The starting design is a 67-residue minibinder that lays two helices and a loop against a putative acetyltransferase from Burkholderiaceae. Every structure and every change in binding described here is computed, not measured.

Target sequence: MSNNTIQEAGVGGDALTLRGIRASDAAQLHALIYAPSMARGDPQTPFRTLASTREWIEKRPPQLVMIGAFAGERLVGGGQVDIGKTRRAHVAEIGIGVHGDWRRRGVATRLVDEMLDLADNWLGLRRLELRVFVDNDAAIALYHKRGFEIEGRLRGHTLRDGAYVDAYLMARLRAPLPYVESLAGSDAS

Starting binder sequence: MALVFQALHARARQVYAAFRAGGDGERTLRWYRYFLRLFQESDSPDVQSLRALLQRLIDAVEAAMRQ

Folding the sequences together gives this model.
Amino acid sequence: MSNNTIQEAGVGGDALTLRGIRASDAAQLHALIYAPSMARGDPQTPFRTLASTREWIEKRPPQLVMIGAFAGERLVGGGQVDIGKTRRAHVAEIGIGVHGDWRRRGVATRLVDEMLDLADNWLGLRRLELRVFVDNDAAIALYHKRGFEIEGRLRGHTLRDGAYVDAYLMARLRAPLPYVESLAGSDAS
Amino acid sequence: MALVFQALHARARQVYAAFRAGGDGERTLRWYRYFLRLFQESDSPDVQSLRALLQRLIDAVEAAMRQ
């Protein structure tokens, strides 16, 4: 039921609508990515102009699914699912960012839950990966609650405000899809 | 066509088959409409192809539900 229903009330009294990012969202996406609060919470993003952000949205790799969270017409958060190729097609790396003024209002939870629904129920992915700064306790707690576990600590991973910050590599594994065993199976030895 | 879109095409057809096997039509329509929101109109041939498939499947489910 809940995964098929538009969620009714958004945080702060506005309903949140999740949809794919399109080129007309470029100005808002650019502003979100380069907001000071976003940069402190995520690995460093290359500097981009607004024009290059629009071009990126239009020409992004097909395996990169980009989701926006909107309060009315305002983009308040975003997520991405970057699906692997060939022998890694069962894996995706995810990333989430939420505008600082909208934190602690359920936006990240909505984005994570939508990305998990996509991964589990539509794409059949077996492994989701992410990187999160070790001091981002709120994000780490959210990911733990959704079945992500720490697999490693990436020392000196990112330069932030003149200092290197470690990141956790976290992953969530789904039980393998049902294996259709061949009926030779009386004894495969 | 990119592997993600191949998987989405296959899954959308699986959902239709489940509907034809006795599944809930309104639930099925909600899934297709959700993916139309997720994959907005664009110049990408992959997106255009997926959207066209989803719309045809919606039409087929709606027609079946009227009968």

On the binder's first helix, Val4, Phe5 and Leu8 cover a nonpolar surface formed by target Pro62, Ile83, Trp122 and Leu123, while Arg11 hydrogen-bonds to the backbone of target Asn121. The second helix sets Trp31, Tyr34, Phe35 and Leu38 along the target helix that runs through Glu114, Leu118 and Trp122. Binder Arg37 pairs its backbone with that of target Gly20, and in the loop beyond, Phe39 and Gln40 reach target Val65 and Arg22, respectively. Each mutant is made from the best design so far, called the parent, and is compared with it.

The first mutant combines Y34F and F39L. In the parent, binder Tyr34 lies against target Glu114 and hydrogen-bonds to it, and Phe39 rests on target Val65. If this pair is tested, it should come out behind the parent, so it is set aside. The mutant cannot be placed reliably on the target, and its contacts are unknown. Losing the tyrosine hydroxyl or shrinking the loop's aromatic side chain could each be responsible.

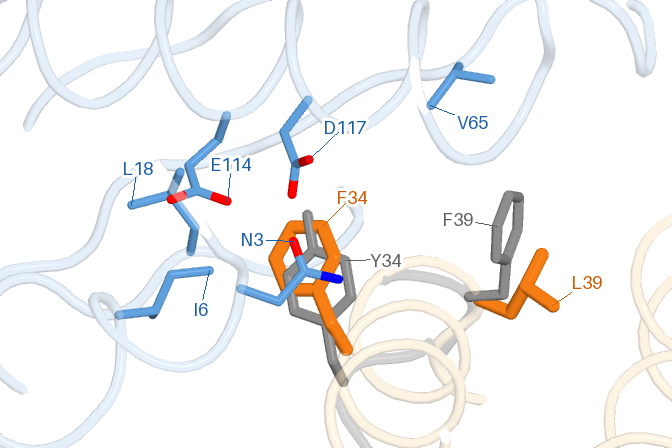
Y34F and F39L near target Leu18, Val65, Glu114 and Asp117, with old side chains in gray, new ones in orange and target residues in blue. In every panel, a dashed line is a polar contact in that particular model; the discussion ignores those that don't recur across predictions.

F5Y adds a hydroxyl to the first-helix ring that sits on Pro62, in a target loop. With this mutation, affinity for the target is predicted to stay about the same, and the parent is retained. Tyr5 keeps the proline contact and hydrogen-bonds to its backbone, but binder Arg30 and Leu38 lose touch with target Asn4 and Leu118, respectively. A new hydrogen bond may bring little when both partners must give up water to form it.

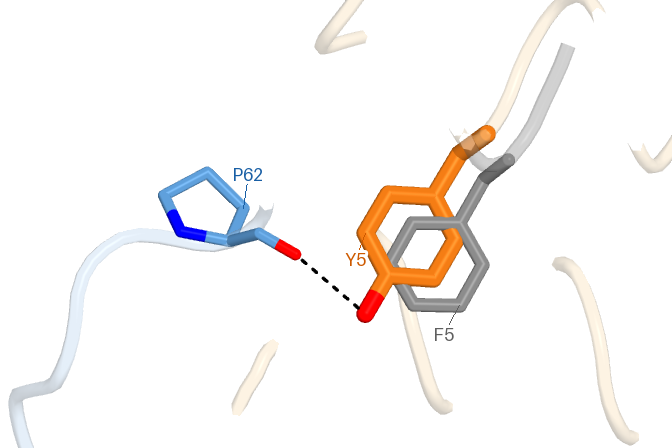
F5Y beside target Pro62.

F35L changes the second-helix residue that meets target Leu118 and Trp122. The predicted effect on binding is strongly positive, and this mutant becomes the parent. Leu35 touches Trp122 but not Leu118. Elsewhere, binder Arg37 gains a hydrogen bond to the backbone of target Leu18, and Arg30 leaves target Asn4. The phenyl ring may have been too bulky here, with the smaller side chain letting the helix settle more comfortably.

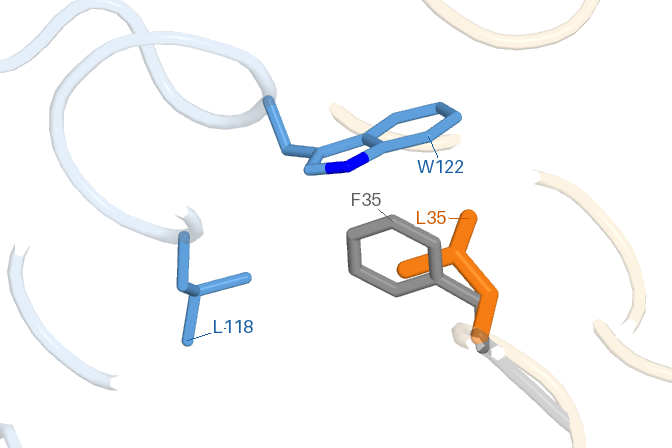
F35L with target Leu118 and Trp122.

L35V further shortens the same side chain, which in the parent leans on target Trp122. If tested, it should come out roughly level with the parent, so leucine stays. Val35 still reaches Trp122, and on the first helix binder Ala12 takes over from Val15 in touching that ring. The site appears to accept aliphatic side chains of somewhat different shapes.

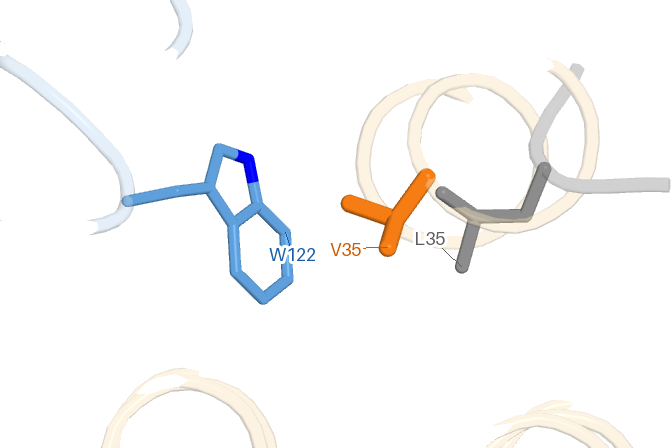
L35V next to target Trp122.

L8V and F39L trim two hydrophobic binder residues: Leu8, on the first helix against target Leu123, and Phe39, in the loop against target Val65. With both in place, affinity is expected to fall sharply, and neither is kept. No dependable model of the complex emerges. Withdrawing nonpolar surface from two separate patches may leave the binder poorly anchored, although the cost cannot be divided between the mutations.

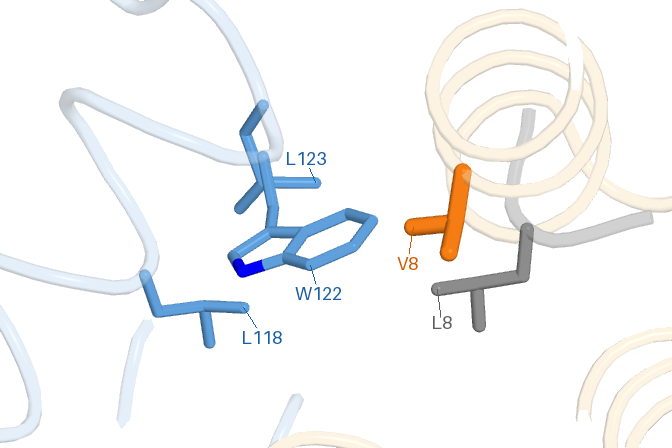
L8V among target Leu118, Trp122 and Leu123.

A7R puts a long, charged side chain on the first helix, where Ala7 only grazes target Trp122. The computed effect on binding is positive, and A7R joins F35L in the parent. Arg7 extends to Ala89 in a target loop, lying against it and hydrogen-bonding to its backbone. The gain probably comes from reach, since arginine can deliver a hydrogen-bond donor to a part of the target well beyond the range of a methyl group.

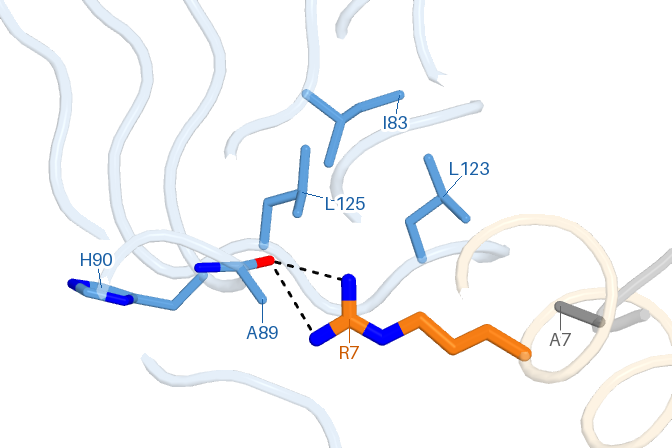
A7R with target Ile83, Ala89, His90, Leu123 and Leu125.

F39M exchanges the binder's loop ring, which covers Val65 on a target strand, for a flexible thioether chain. In a test, this mutant would be expected to trail the parent, so Phe39 remains. Met39 still touches Val65, while binder Trp31 gains contact with target Asn121 and Val15 loses target Trp122. A broad, rigid ring may cover this patch better than a chain that must be ordered on binding. Both mutants containing F39L fit that reading, though neither isolates it.

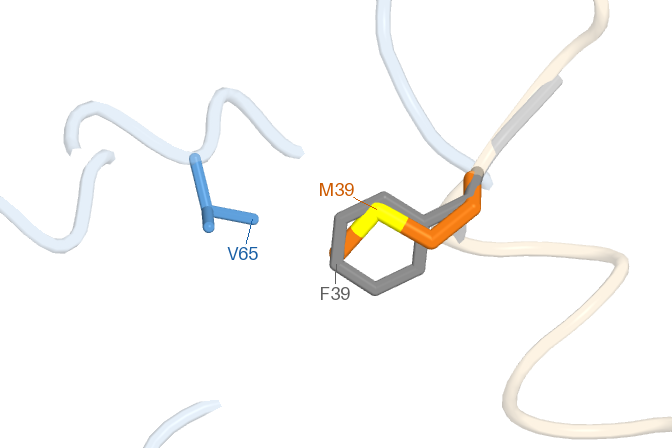
F39M beside target Val65.

R7I substitutes a branched hydrocarbon for the binder arginine that touches target Ala89 and bonds to its backbone. After this change, predicted affinity decreases, and Arg7 is retained. Ile7 contacts target Leu123 instead of Ala89 and has no side-chain donor. Nearby nonpolar contact apparently does not repay the loss of the link to the target loop.

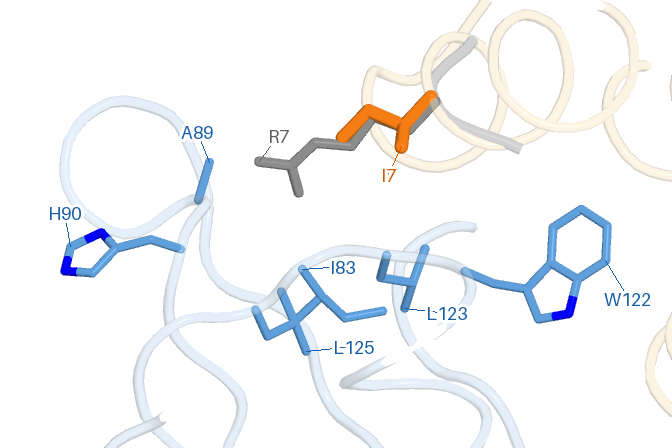
R7I with target Ala89, His90, Trp122 and Leu123.

V4I and R7K are conservative changes one turn apart on the first helix. In the parent, Val4 touches target Gln63 and Ile83, and Arg7 engages target Ala89. Their combined effect on binding is predicted to be about neutral, and the parent stands. Ile4 keeps Ile83 and trades Gln63 for target Leu123, while Lys7 preserves the hydrogen bond to Ala89 without nestling against it. This is consistent with a preference for a long donor at position 7, although opposing effects of the two mutations could be cancelling.

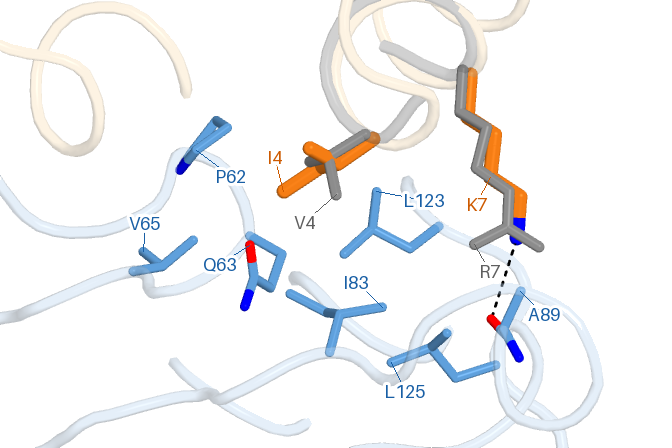
V4I and R7K with target Gln63, Ile83, Ala89 and Leu123.

W31V replaces a large second-helix side chain that lies against target Trp122 with a small one. If it is tested, it should finish behind the parent, and it is not carried forward. Val31 still touches Trp122, but binder Tyr32 loses that contact. Binder Tyr34 leaves target Asp117 and moves its hydrogen bond from the backbone of Glu114 to the side chain, and Arg7 gains a bond to the backbone of target Leu123. Valine may be too short to support the surrounding packing, and its branching close to the backbone is generally less favorable in a helix.

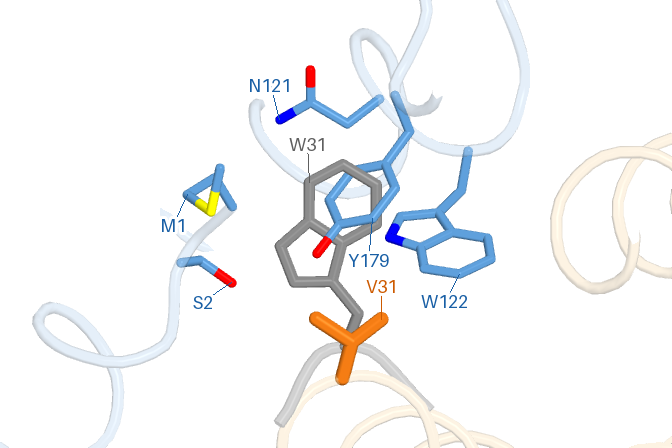
W31V near target Asn121, Trp122 and Tyr179.

L35K introduces a positive charge where binder Leu35 meets target Trp122. With lysine here, affinity is expected to drop, so the parent keeps leucine. Lys35 maintains the contact and forms a salt bridge with target Asp117, but binder Val15 and Trp31 both come away from Trp122. The hydrogen bond from binder Tyr34 again shifts to the side chain of target Glu114. The salt bridge probably fails to offset the looser packing and the cost of bringing a charge into a largely nonpolar site.

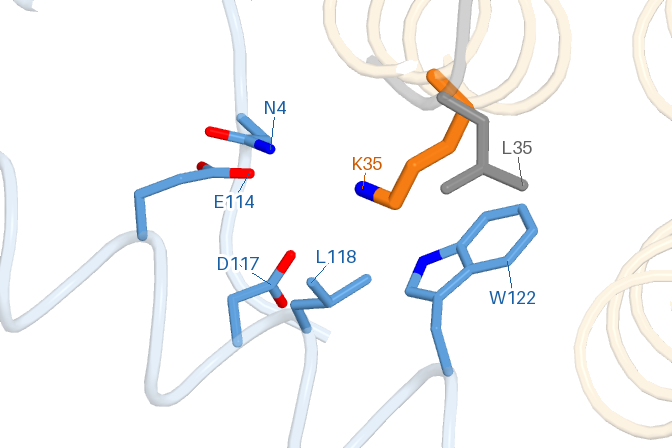
L35K with target Glu114, Asp117, Leu118 and Trp122.

A12V enlarges a first-helix residue at the very edge of contact with target Trp122. The modelled effect on binding is essentially neutral, and Ala12 stays. Val12 likewise only brushes the ring. Binder Tyr32 loses Trp122, and Tyr34 leaves target Asp117 and bonds to the side chain of Glu114 instead of its backbone. Position 12 seems too peripheral for this extra bulk to matter. The same shifts accompany W31V, so they are unlikely to explain that result by themselves.

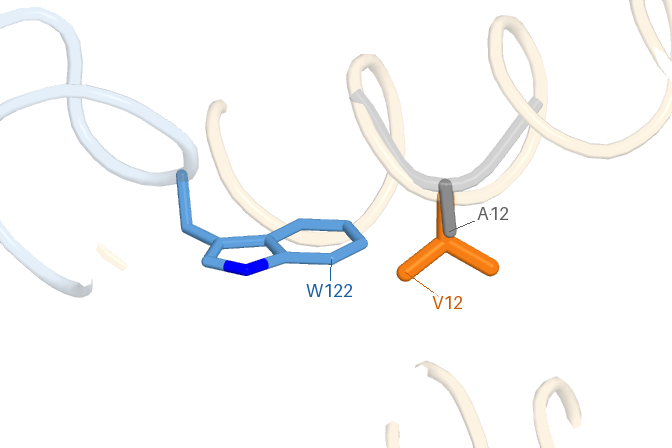
A12V alongside target Trp122.

W31R and Q40P alter the second helix and the loop after it. Binder Trp31 rests on target Trp122, while Gln40 lies along target Arg19, Gly20 and Arg22 and hydrogen-bonds to Arg22. If the pair is tested, it should come out ahead of the parent, and both mutations are carried forward. Arg31 keeps the contact with Trp122. Pro40 stays against Gly20 and Arg22 but gives up Arg19 and the hydrogen bond. The contacts alone do not explain the gain. Proline may stiffen the loop, or arginine may suit the nearby acidic surface, but neither mutation can be credited separately.

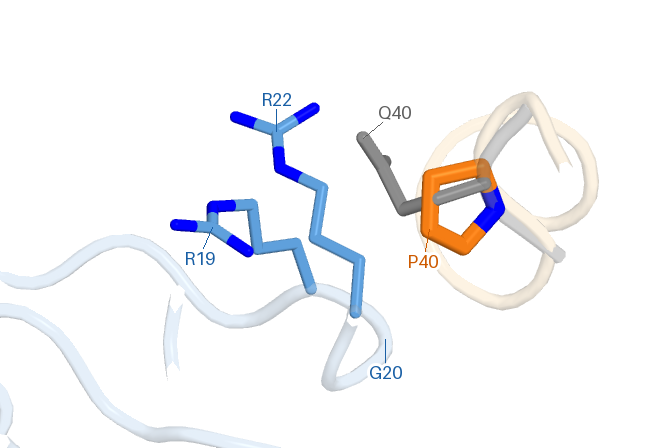
Q40P with target Arg19, Gly20 and Arg22.

F5V and R31V place a valine on each helix, where binder Phe5 covers target Pro62 and Arg31 lies on target Trp122. In this case, predicted affinity decreases steeply, and the parent is unchanged. Val5 scarcely reaches Pro62, whereas Val31 holds on to Trp122 and binder Leu38 picks up target Arg19. Losing the ring against the proline is a plausible cause, but valine at position 31 is already unfavorable in an earlier parent, so both mutations may contribute.

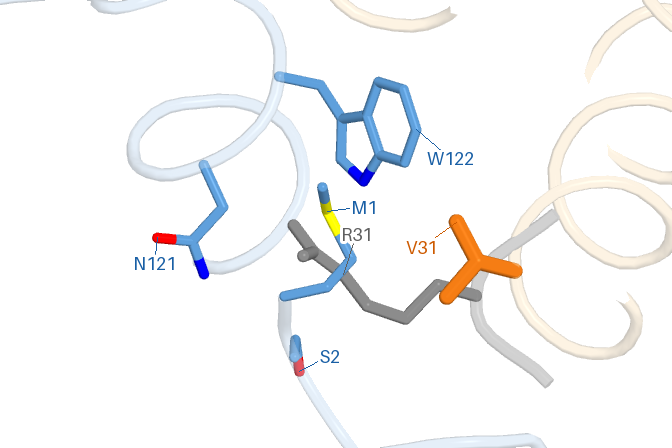
R31V near target Met1, Ser2, Asn121 and Trp122.

Y34R and L35I change neighbors on the second helix. In the parent, Tyr34 touches and hydrogen-bonds to target Glu114, and Leu35 sits against target Trp122. Their predicted effect on binding is positive, and both are kept. Arg34 forms salt bridges with target Glu114 and Asp117, and Ile35 remains on Trp122. Binder Arg37 and Leu38 gain contact with target Arg19, and Leu38 also with Glu114, while Val15 and Arg31 leave Trp122. Pairing a positive charge with acids on successive turns of the target helix is a likely source of the gain, though isoleucine may share in it.

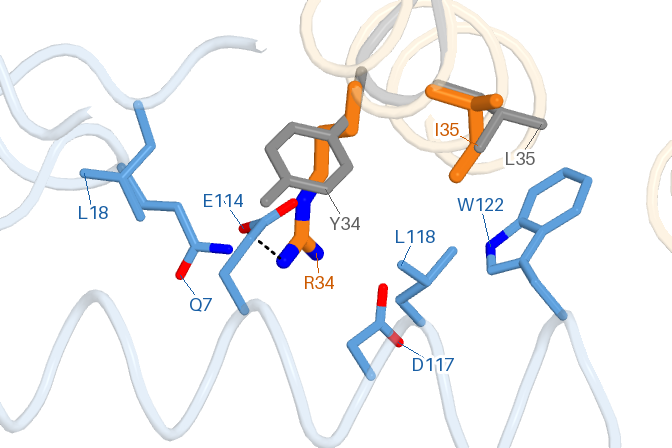
Y34R and L35I with target Glu114, Asp117, Leu118 and Trp122.

This mutant is the best design of the series. It differs from the start by A7R, W31R, Y34R, F35I and Q40P, is predicted to bind far better, and has a confidently modelled interface.

Final binder sequence: MALVFQRLHARARQVYAAFRAGGDGERTLRRYRRILRLFPESDSPDVQSLRALLQRLIDAVEAAMRQ

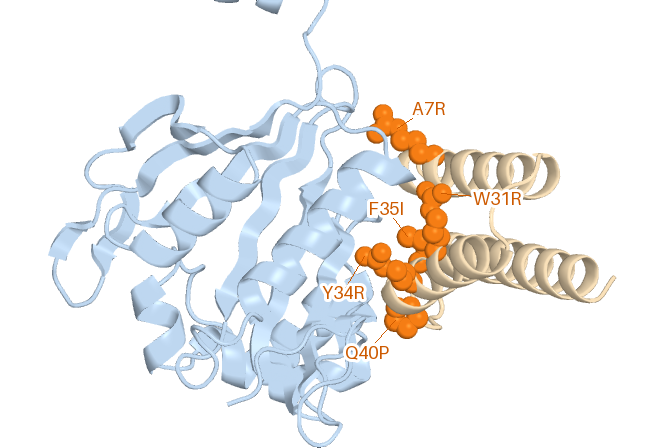
The whole final complex, with the target in pale blue, the binder in pale orange and the side chains that differ from the start as orange spheres.

The predictions favor a binder that covers the nonpolar surface around target Leu118, Trp122 and Leu123, using Leu8, Leu38 and a medium or small aliphatic residue at position 35. Leucine and valine perform alike there, isoleucine appears in the best design, and phenylalanine and lysine fare worse. Aromatic rings are favored on the adjoining patches, with phenylalanine or tyrosine at binder position 5 against target Pro62, and phenylalanine at position 39 against target Val65.

Around this core, the models favor long, positively charged binder side chains: Arg7 and the unvaried Arg11 reach the target backbone at Ala89 and Asn121, and Arg34, introduced together with Ile35, faces target Glu114 and Asp117. Binder Arg31 and Pro40 are supported as a pair. The predictions argue against alanine or isoleucine at position 7, valine at 31, methionine at 39, and shrinking positions 8 and 39, or 5 and 31, together.